Side-chain preferences of a minibinder against a Vibrio citrate lyase holo-[acyl-carrier protein] synthase

The surface that the binder covered on its target, the Vibrio citrate lyase holo-[acyl-carrier protein] synthase, consisted mostly of helices and loops, with exposed leucines among many basic side chains. All structures and outcomes described here were predicted computationally, and none was tested by experiment.

Target sequence: MYSGPTISLQQLLTSREERAEKQRAWSRELAAPLVSFTINMVGPIKRNQIAKTAFDHGIHAIKDACVLHDIEIKRAQATDNDAGYQMLFCMANIEALYLKKIMLAIEETHPLGRLFDIDVIDSKGVLLSRDDFELVRRRCLICDEQAKVCARTQAHSLQQLIEKMSEMVNELDSK

Starting 66-residue minibinder: SVIRRLIELFKPFLTPEQQKPLRPVERMVDAGEPAHDTLGRLLDTAFYFGVDKDVYDDNYEEAVNQ

Modelled complex:
Amino acid sequence: MYSGPTISLQQLLTSREERAEKQRAWSRELAAPLVSFTINMVGPIKRNQIAKTAFDHGIHAIKDACVLHDIEIKRAQATDNDAGYQMLFCMANIEALYLKKIMLAIEETHPLGRLFDIDVIDSKGVLLSRDDFELVRRRCLICDEQAKVCARTQAHSLQQLIEKMSEMVNELDSK
Amino acid sequence: SVIRRLIELFKPFLTPEQQKPLRPVERMVDAGEPAHDTLGRLLDTAFYFGVDKDVYDDNYEEAVNQ
């Protein structure tokens, strides 16, 4: 499951700069809301089966939400490389704030939602914050404690995080 | 700044060696680089060393409330 090319931190950061530049270019060109989707994959192996499976589930969830809410996907571009799996959507016929509410609902309710990183960028290129919706602190992936308390006092290793993520995707696929 | 406080909140989760990549992020803050770019580098660094999304979100909320 956690097998693939190792990326250096410098290469990963370069990939982020390239992604950010694409987002700015699309914002200037399209003047419409964007959805940027990646996986919260830990460690130096970003292109792996856990991330791939979670990515495919997240893409499906985003597209289903677009059908449900009559959102038109004007442009979509997937990137698959050593930095992992990334999707950029341009959405039409939707206000960015409402789009953000829909995307937050996916992150909060989807069985793999904890692994999704779904950003909404408005038509002016501004990233929308989730601060207005956070009413309850999130729990640790492994041990139902507040994540901050767990990480500081009962820190879970990188391997434990990877095993939990693998378990989550395998459980969903077996059903 | 909020981002400076966030960087300090992450340091206890990282070894001294893992903290070295935070120095360029601190320089970006000092230089006034766009917040989105600076936060993205911080997030990538944290995930690279096994600090998960929930820890990031909790630290961000704490930094904003200071």

Each round mutated the best design so far and was compared with it. Mutated residues belong to the binder, and the partners they touched belong to the target.

The first round, p.Arg41Met/p.Asp54Ser, replaced a helix 3 arginine that touched Leu13 and paired with Glu17, and a helix 4 aspartate that paired with Arg114 and Arg138. The prediction classed it as affinity-neutral, and it was not kept. Met41 lay against Leu13 and Glu17, while Ser54 only grazed the target. A new salt bridge from binder Asp52 to Arg114 may have offset those lost.

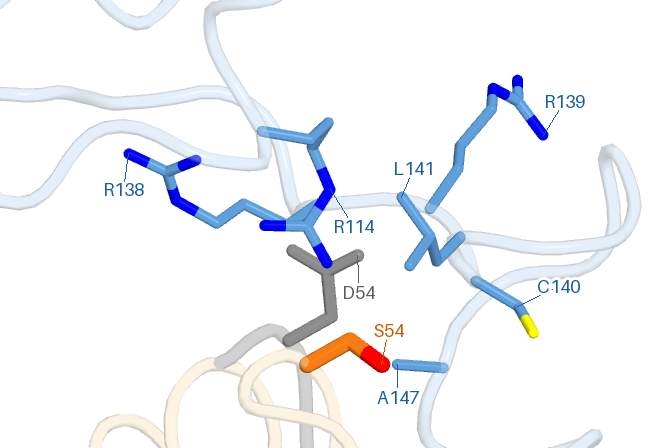
The p.Asp54Ser site, with the old side chain gray, the new one orange, and target residues including Arg114 and Arg138 blue. The close-ups each come from a single predicted structure, whose polar contacts are dashed; some don't hold up in repeat predictions, and the text doesn't count them.

Next, p.Arg41Val alone replaced the arginine beside Leu13 and Glu17. For predicted binding it was inconsequential, and the starting design stayed. Valine kept only the Leu13 contact, suggesting that the salt bridge contributed little.

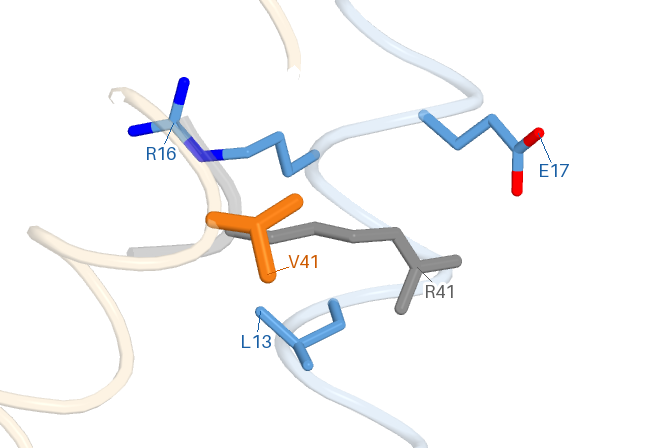
Mutation p.Arg41Val beside target Leu13, Arg16 and Glu17.

In helix 3, p.Phe47Gln replaced a residue that rested on Asn40 and shared a backbone hydrogen bond with Gly43. Per the model, binding moved sharply upward, and the mutation was carried forward. Glutamine preserved the backbone bond and added a hydrogen bond to Asn40, whose polar amide probably suited another amide better than an aromatic ring.

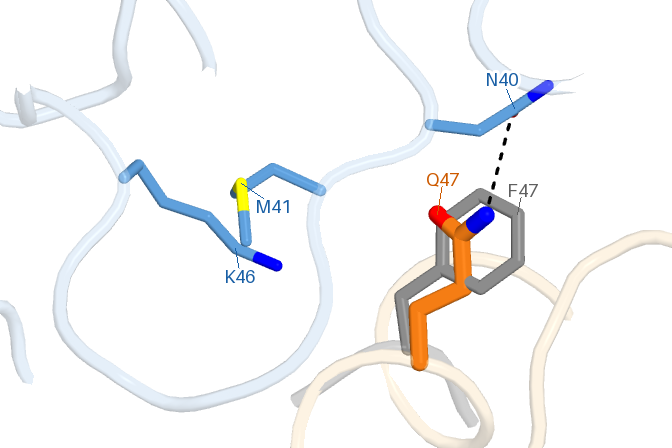
Mutation p.Phe47Gln beside target Asn40, Met41 and Lys46.

Two residues along, p.Phe49Gln removed a ring that touched Leu9. It was classed as strongly affinity-reducing in the prediction. The binder could not be placed reliably, perhaps because an amide was a poor partner for leucine.

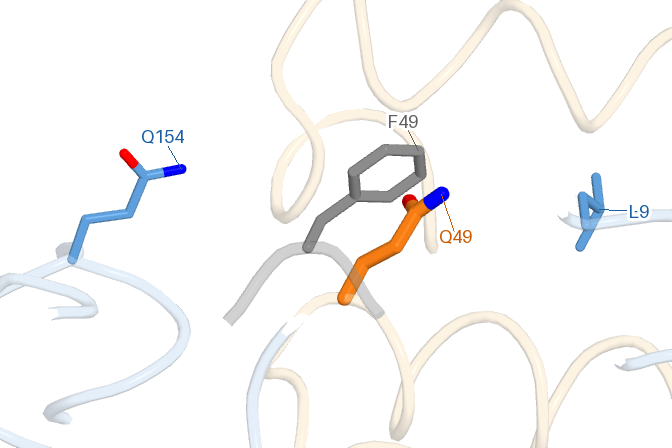
Mutation p.Phe49Gln with target Leu9 and Gln154.

The pair p.Arg41His/p.Asp52Ser changed the arginine, by then touching only Leu13, and a loop aspartate against Leu161. For modelled binding it was beneficial, and both mutations were retained. His41 touched Leu13 and hydrogen-bonded to Glu17, Ser52 stayed on Leu161, and binder Phe13 reached Gln154. The new hydrogen bond plausibly helped, although neither mutation was tested alone.

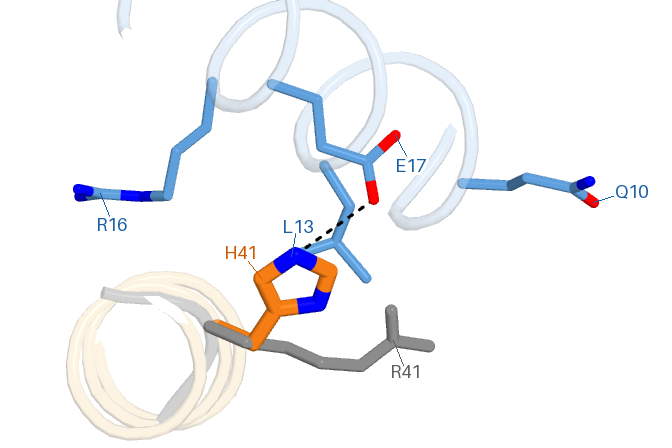
Mutation p.Arg41His near target Leu13 and Glu17.

In the loop after helix 3, p.Gly50Leu replaced a glycine that brushed Leu158 and Leu161. Computed binding moved steeply downward, and no dependable complex emerged. The loop may have needed glycine's small size or backbone freedom.

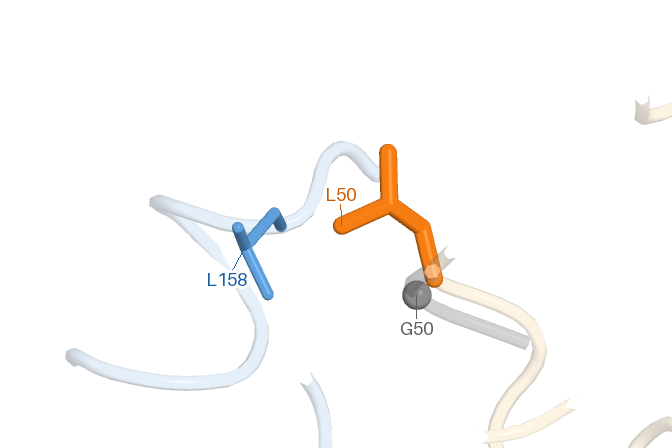
Mutation p.Gly50Leu with target Leu158.

Then p.Arg4Met/p.His41Gln altered a helix 1 arginine without a stable partner and the histidine on Leu13 and Glu17. The predicted classification was affinity-reducing. Gln41 kept Leu13 but lost Glu17, consistent with a useful histidine hydrogen bond, though Met4 could also have mattered.

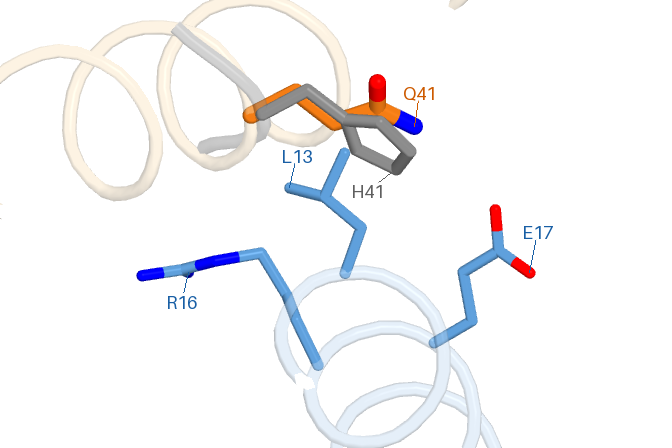
Mutation p.His41Gln beside target Leu13, Arg16 and Glu17.

With p.Asp44Asn/p.Gly50Ser, the loop glycine changed alongside a helix 3 aspartate that lay against Leu12 and Leu13 and paired with Arg16. For expected binding, this was very harmful. The pose was too uncertain to interpret, but losing either the charge or the glycine could have been responsible.

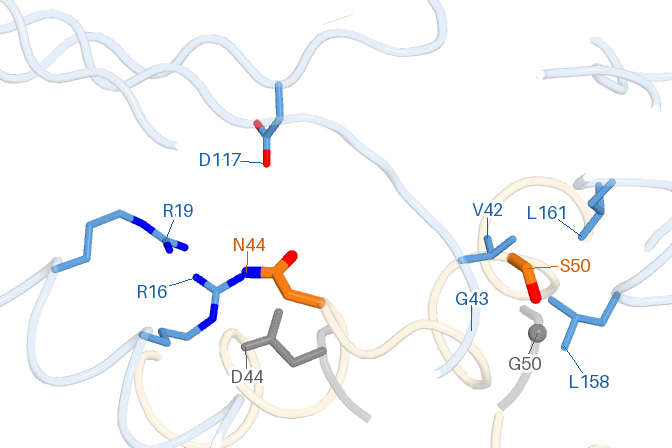
Variant p.Asp44Asn/p.Gly50Ser overlaid on the earlier pose, with target Arg16, Leu158 and Leu161.

In p.Phe13Arg/p.Tyr48Leu, two aromatics were replaced. Phe13 in helix 1 had touched Ala151 and Gln154, while Tyr48 in helix 3 had covered Ile7, Ser8, Leu9 and Pro44 and hydrogen-bonded to the Ile7 backbone. Per the model, binding fell steeply. Arg13 bonded to the Ala151 backbone, Leu48 kept only Leu9 and Pro44, and binder His41 and Gln47 each lost a hydrogen bond. Leucine probably lacked the reach and hydroxyl this site called for, although the arginine may have contributed.

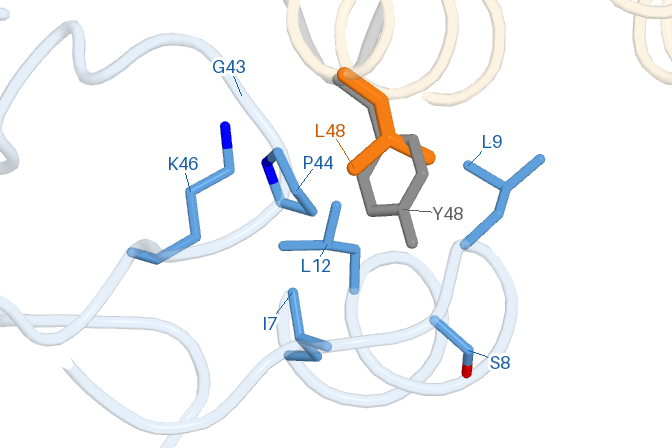
Mutation p.Tyr48Leu among target Ile7, Ser8, Leu9 and Pro44.

The next round, p.Asp44Ile/p.Glu61Asp, changed the aspartate paired with Arg16 and a helix 4 glutamate that skimmed Arg137. The model classed it as affinity-reducing. Ile44 preserved the packing without the salt bridge, Asp61 had no lasting contact, and target Arg16 moved its hydrogen bond from the backbone of binder Gly40 to that of His36. The missing charge pair was a likely cause.

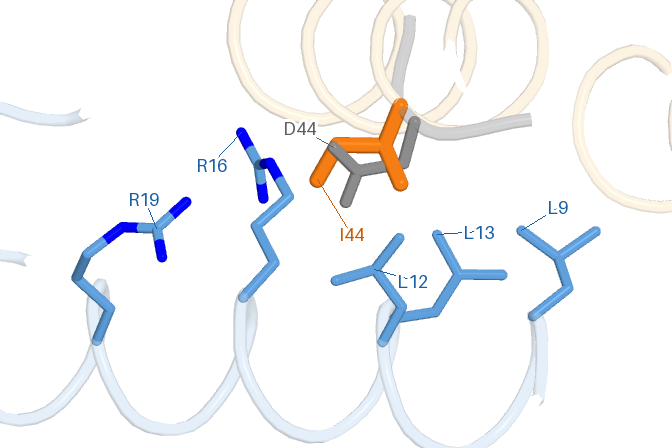
Mutation p.Asp44Ile beside target Leu12, Leu13 and Arg16.

Aromatics entered in p.Thr45Tyr/p.Lys53Trp, replacing a helix 3 threonine on Leu9 and a helix 4 lysine on Asn40. For predicted binding, the pair was very harmful. No trustworthy pose resulted, possibly because one or both rings were too bulky.

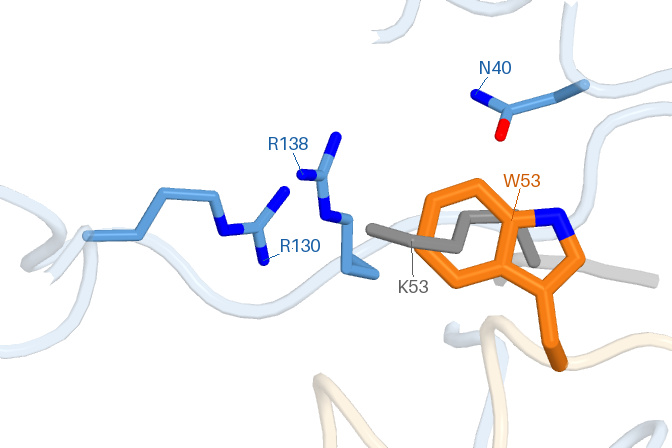
Mutation p.Lys53Trp overlaid on the earlier pose, with target Asn40, Arg130 and Arg138.

Also in helix 4, p.Val55Trp enlarged a residue that sat against Ala151. Modelled binding moved far downward. Tryptophan still touched only Ala151, and binder Gln47 lost its bond to Asn40, suggesting that the extra bulk shifted the interface.

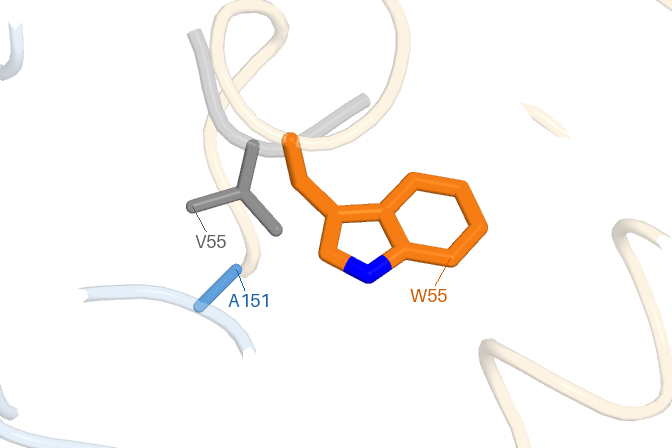
Mutation p.Val55Trp with target Ala151.

Back in the loop, p.Ser52Lys replaced the serine on Leu161. Its computed classification was strongly affinity-reducing. Lysine kept Leu161 and added Leu141, so the contacts did not explain the decline, though positive charge may have been unwelcome near the target's arginines.

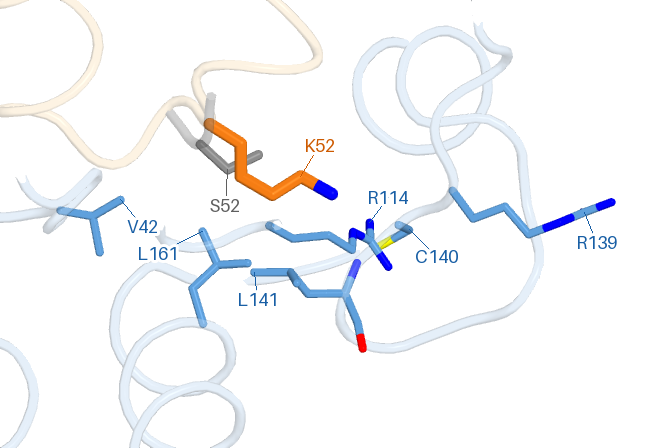
Mutation p.Ser52Lys near target Arg114, Arg139, Leu141 and Leu161.

The mutation p.Phe49Ser removed a helix 3 ring that by then only brushed Leu9. For expected binding, it was very harmful. Serine made no consistent contact, and binder Gln47 lost its bond to Asn40. As glutamine had also fared badly here, the ring may have supported the binder's own fold.

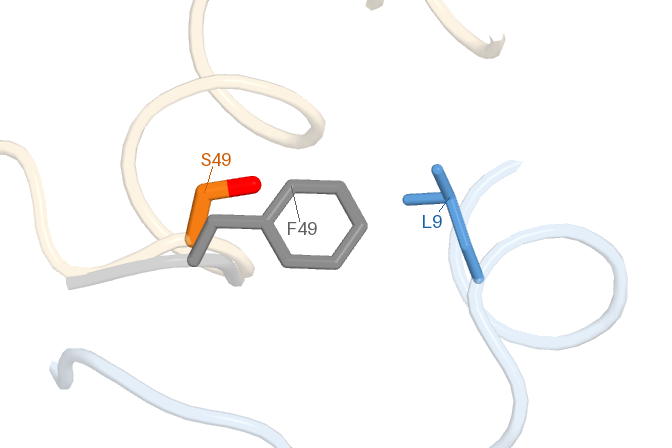
Mutation p.Phe49Ser with target Leu9.

Within helix 3, p.Gly40Arg/p.Tyr48Leu replaced a glycine whose backbone bonded to Arg16 and the tyrosine spanning Ile7 to Leu9 and Pro44. Per the model, binding dropped sharply. Arg40 lost the backbone bond and paired with Asp119 but approached the like-charged Arg19, while Leu48 again gave up Ile7 and Ser8. Either change could have caused the drop.

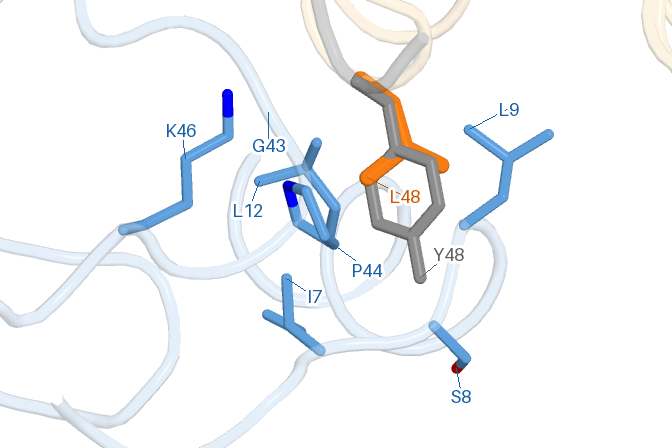
Mutation p.Tyr48Leu with target Ile7, Ser8, Leu9 and Pro44.

In p.Phe10Leu/p.Asp37Glu, neither original residue, in helices 1 and 3 respectively, had a steady partner. The prediction classed the pair as affinity-enhancing, and both were kept. Leu10 still had no partner, but Glu37 paired with Arg24, and binder Asp58 and Glu62 gained salt bridges to Arg137 and Lys148. Glutamate's extra methylene probably supplied the reach, although an internal effect of Leu10 was not excluded.

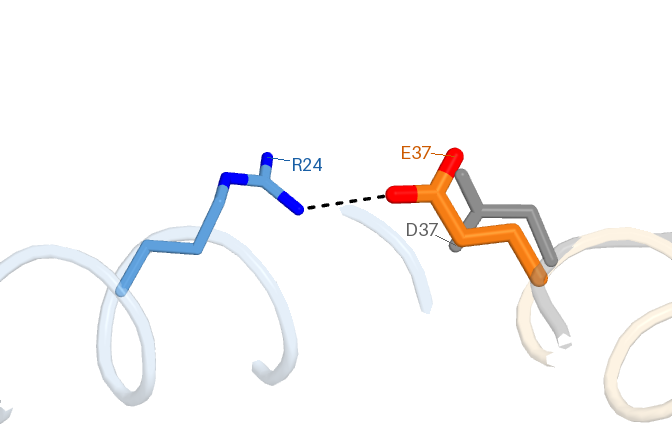
Mutation p.Asp37Glu with target Arg24.

Then p.Phe13Met/p.Glu61Pro replaced the ring on Ala151 and Gln154 and a glutamate that now paired with Arg137. For modelled binding, this was very harmful. Met13 touched Ala151 and Arg152, Pro61 traded the salt bridge for contact with Asp131, and binder Ser52, Lys53 and Asp58 lost packing. Proline may have distorted helix 4, or the ring may have been missed.

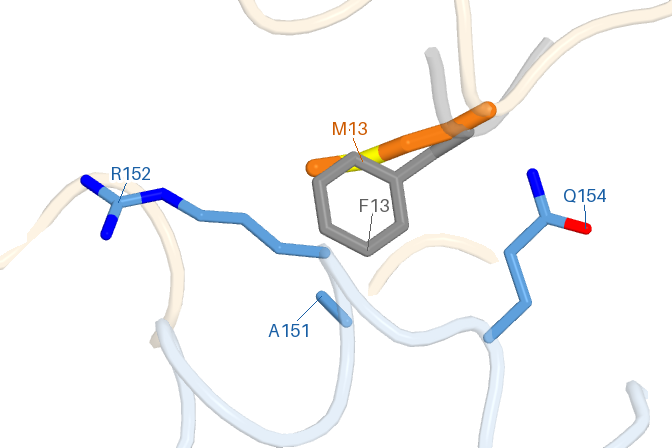
Mutation p.Phe13Met beside target Ala151, Arg152 and Gln154.

The pair p.Gly40Ile/p.Asp58Lys changed the glycine bonded to Arg16 and a helix 4 aspartate that paired with Arg137, touched Ala147 and bonded to the Lys148 backbone. Computed binding moved steeply downward. Ile40 touched Arg16 without the hydrogen bond, Lys58 kept only Ala147, and binder Asp44 left Leu12 and Leu13. Crowding at position 40 and charge reversal in a basic patch were both plausible causes.

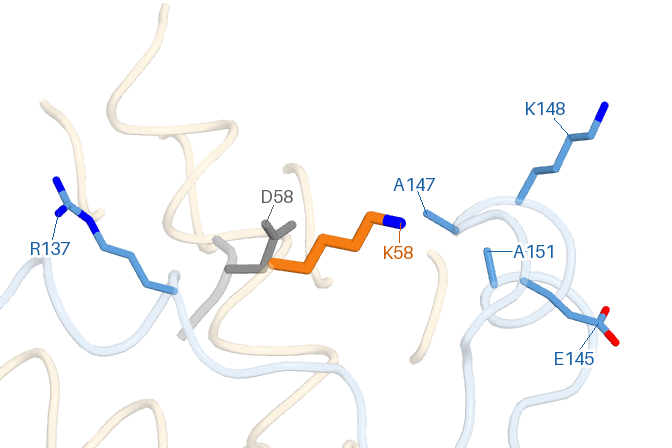
Mutation p.Asp58Lys near target Arg137, Ala147 and Lys148.

The best design overall carried p.Phe10Leu/p.Asp37Glu/p.Arg41His/p.Phe47Gln/p.Asp52Ser and was predicted to bind far better than the start.

Its sequence was: SVIRRLIELLKPFLTPEQQKPLRPVERMVDAGEPAHETLGHLLDTAQYFGVSKDVYDDNYEEAVNQ

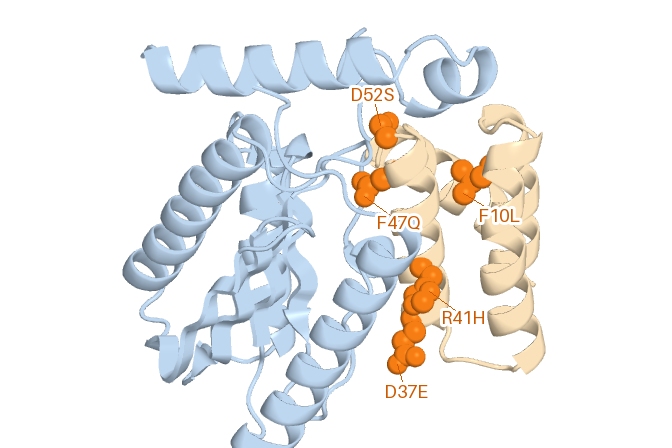
The final complex, with the target pale blue, the binder pale orange, and side chains differing from the start as orange spheres.

Taken together, the predictions favored a binder whose helix 3 matched the target's mixed chemistry. The clearest preferences were glutamine at 47, facing target Asn40, and phenylalanine at 49, near target Leu9. Paired mutations pointed less directly to tyrosine at 48, aspartate at 44 and glycine at 40 opposite target Arg16, histidine at 41 opposite Glu17, and glutamate at 37 opposite Arg24. Elsewhere on the binder, they favored phenylalanine at 13, compact residues at 50, 52 and 55, and helix 4 acids, notably at 58, facing the basic patch. Designs were predicted to bind less well with polar residues at 49, lysine at 52, or bulk at 50 or 55, and in combinations that added bulk at 40, 45 or 53, removed the acid at 44 or 58, or put proline in helix 4.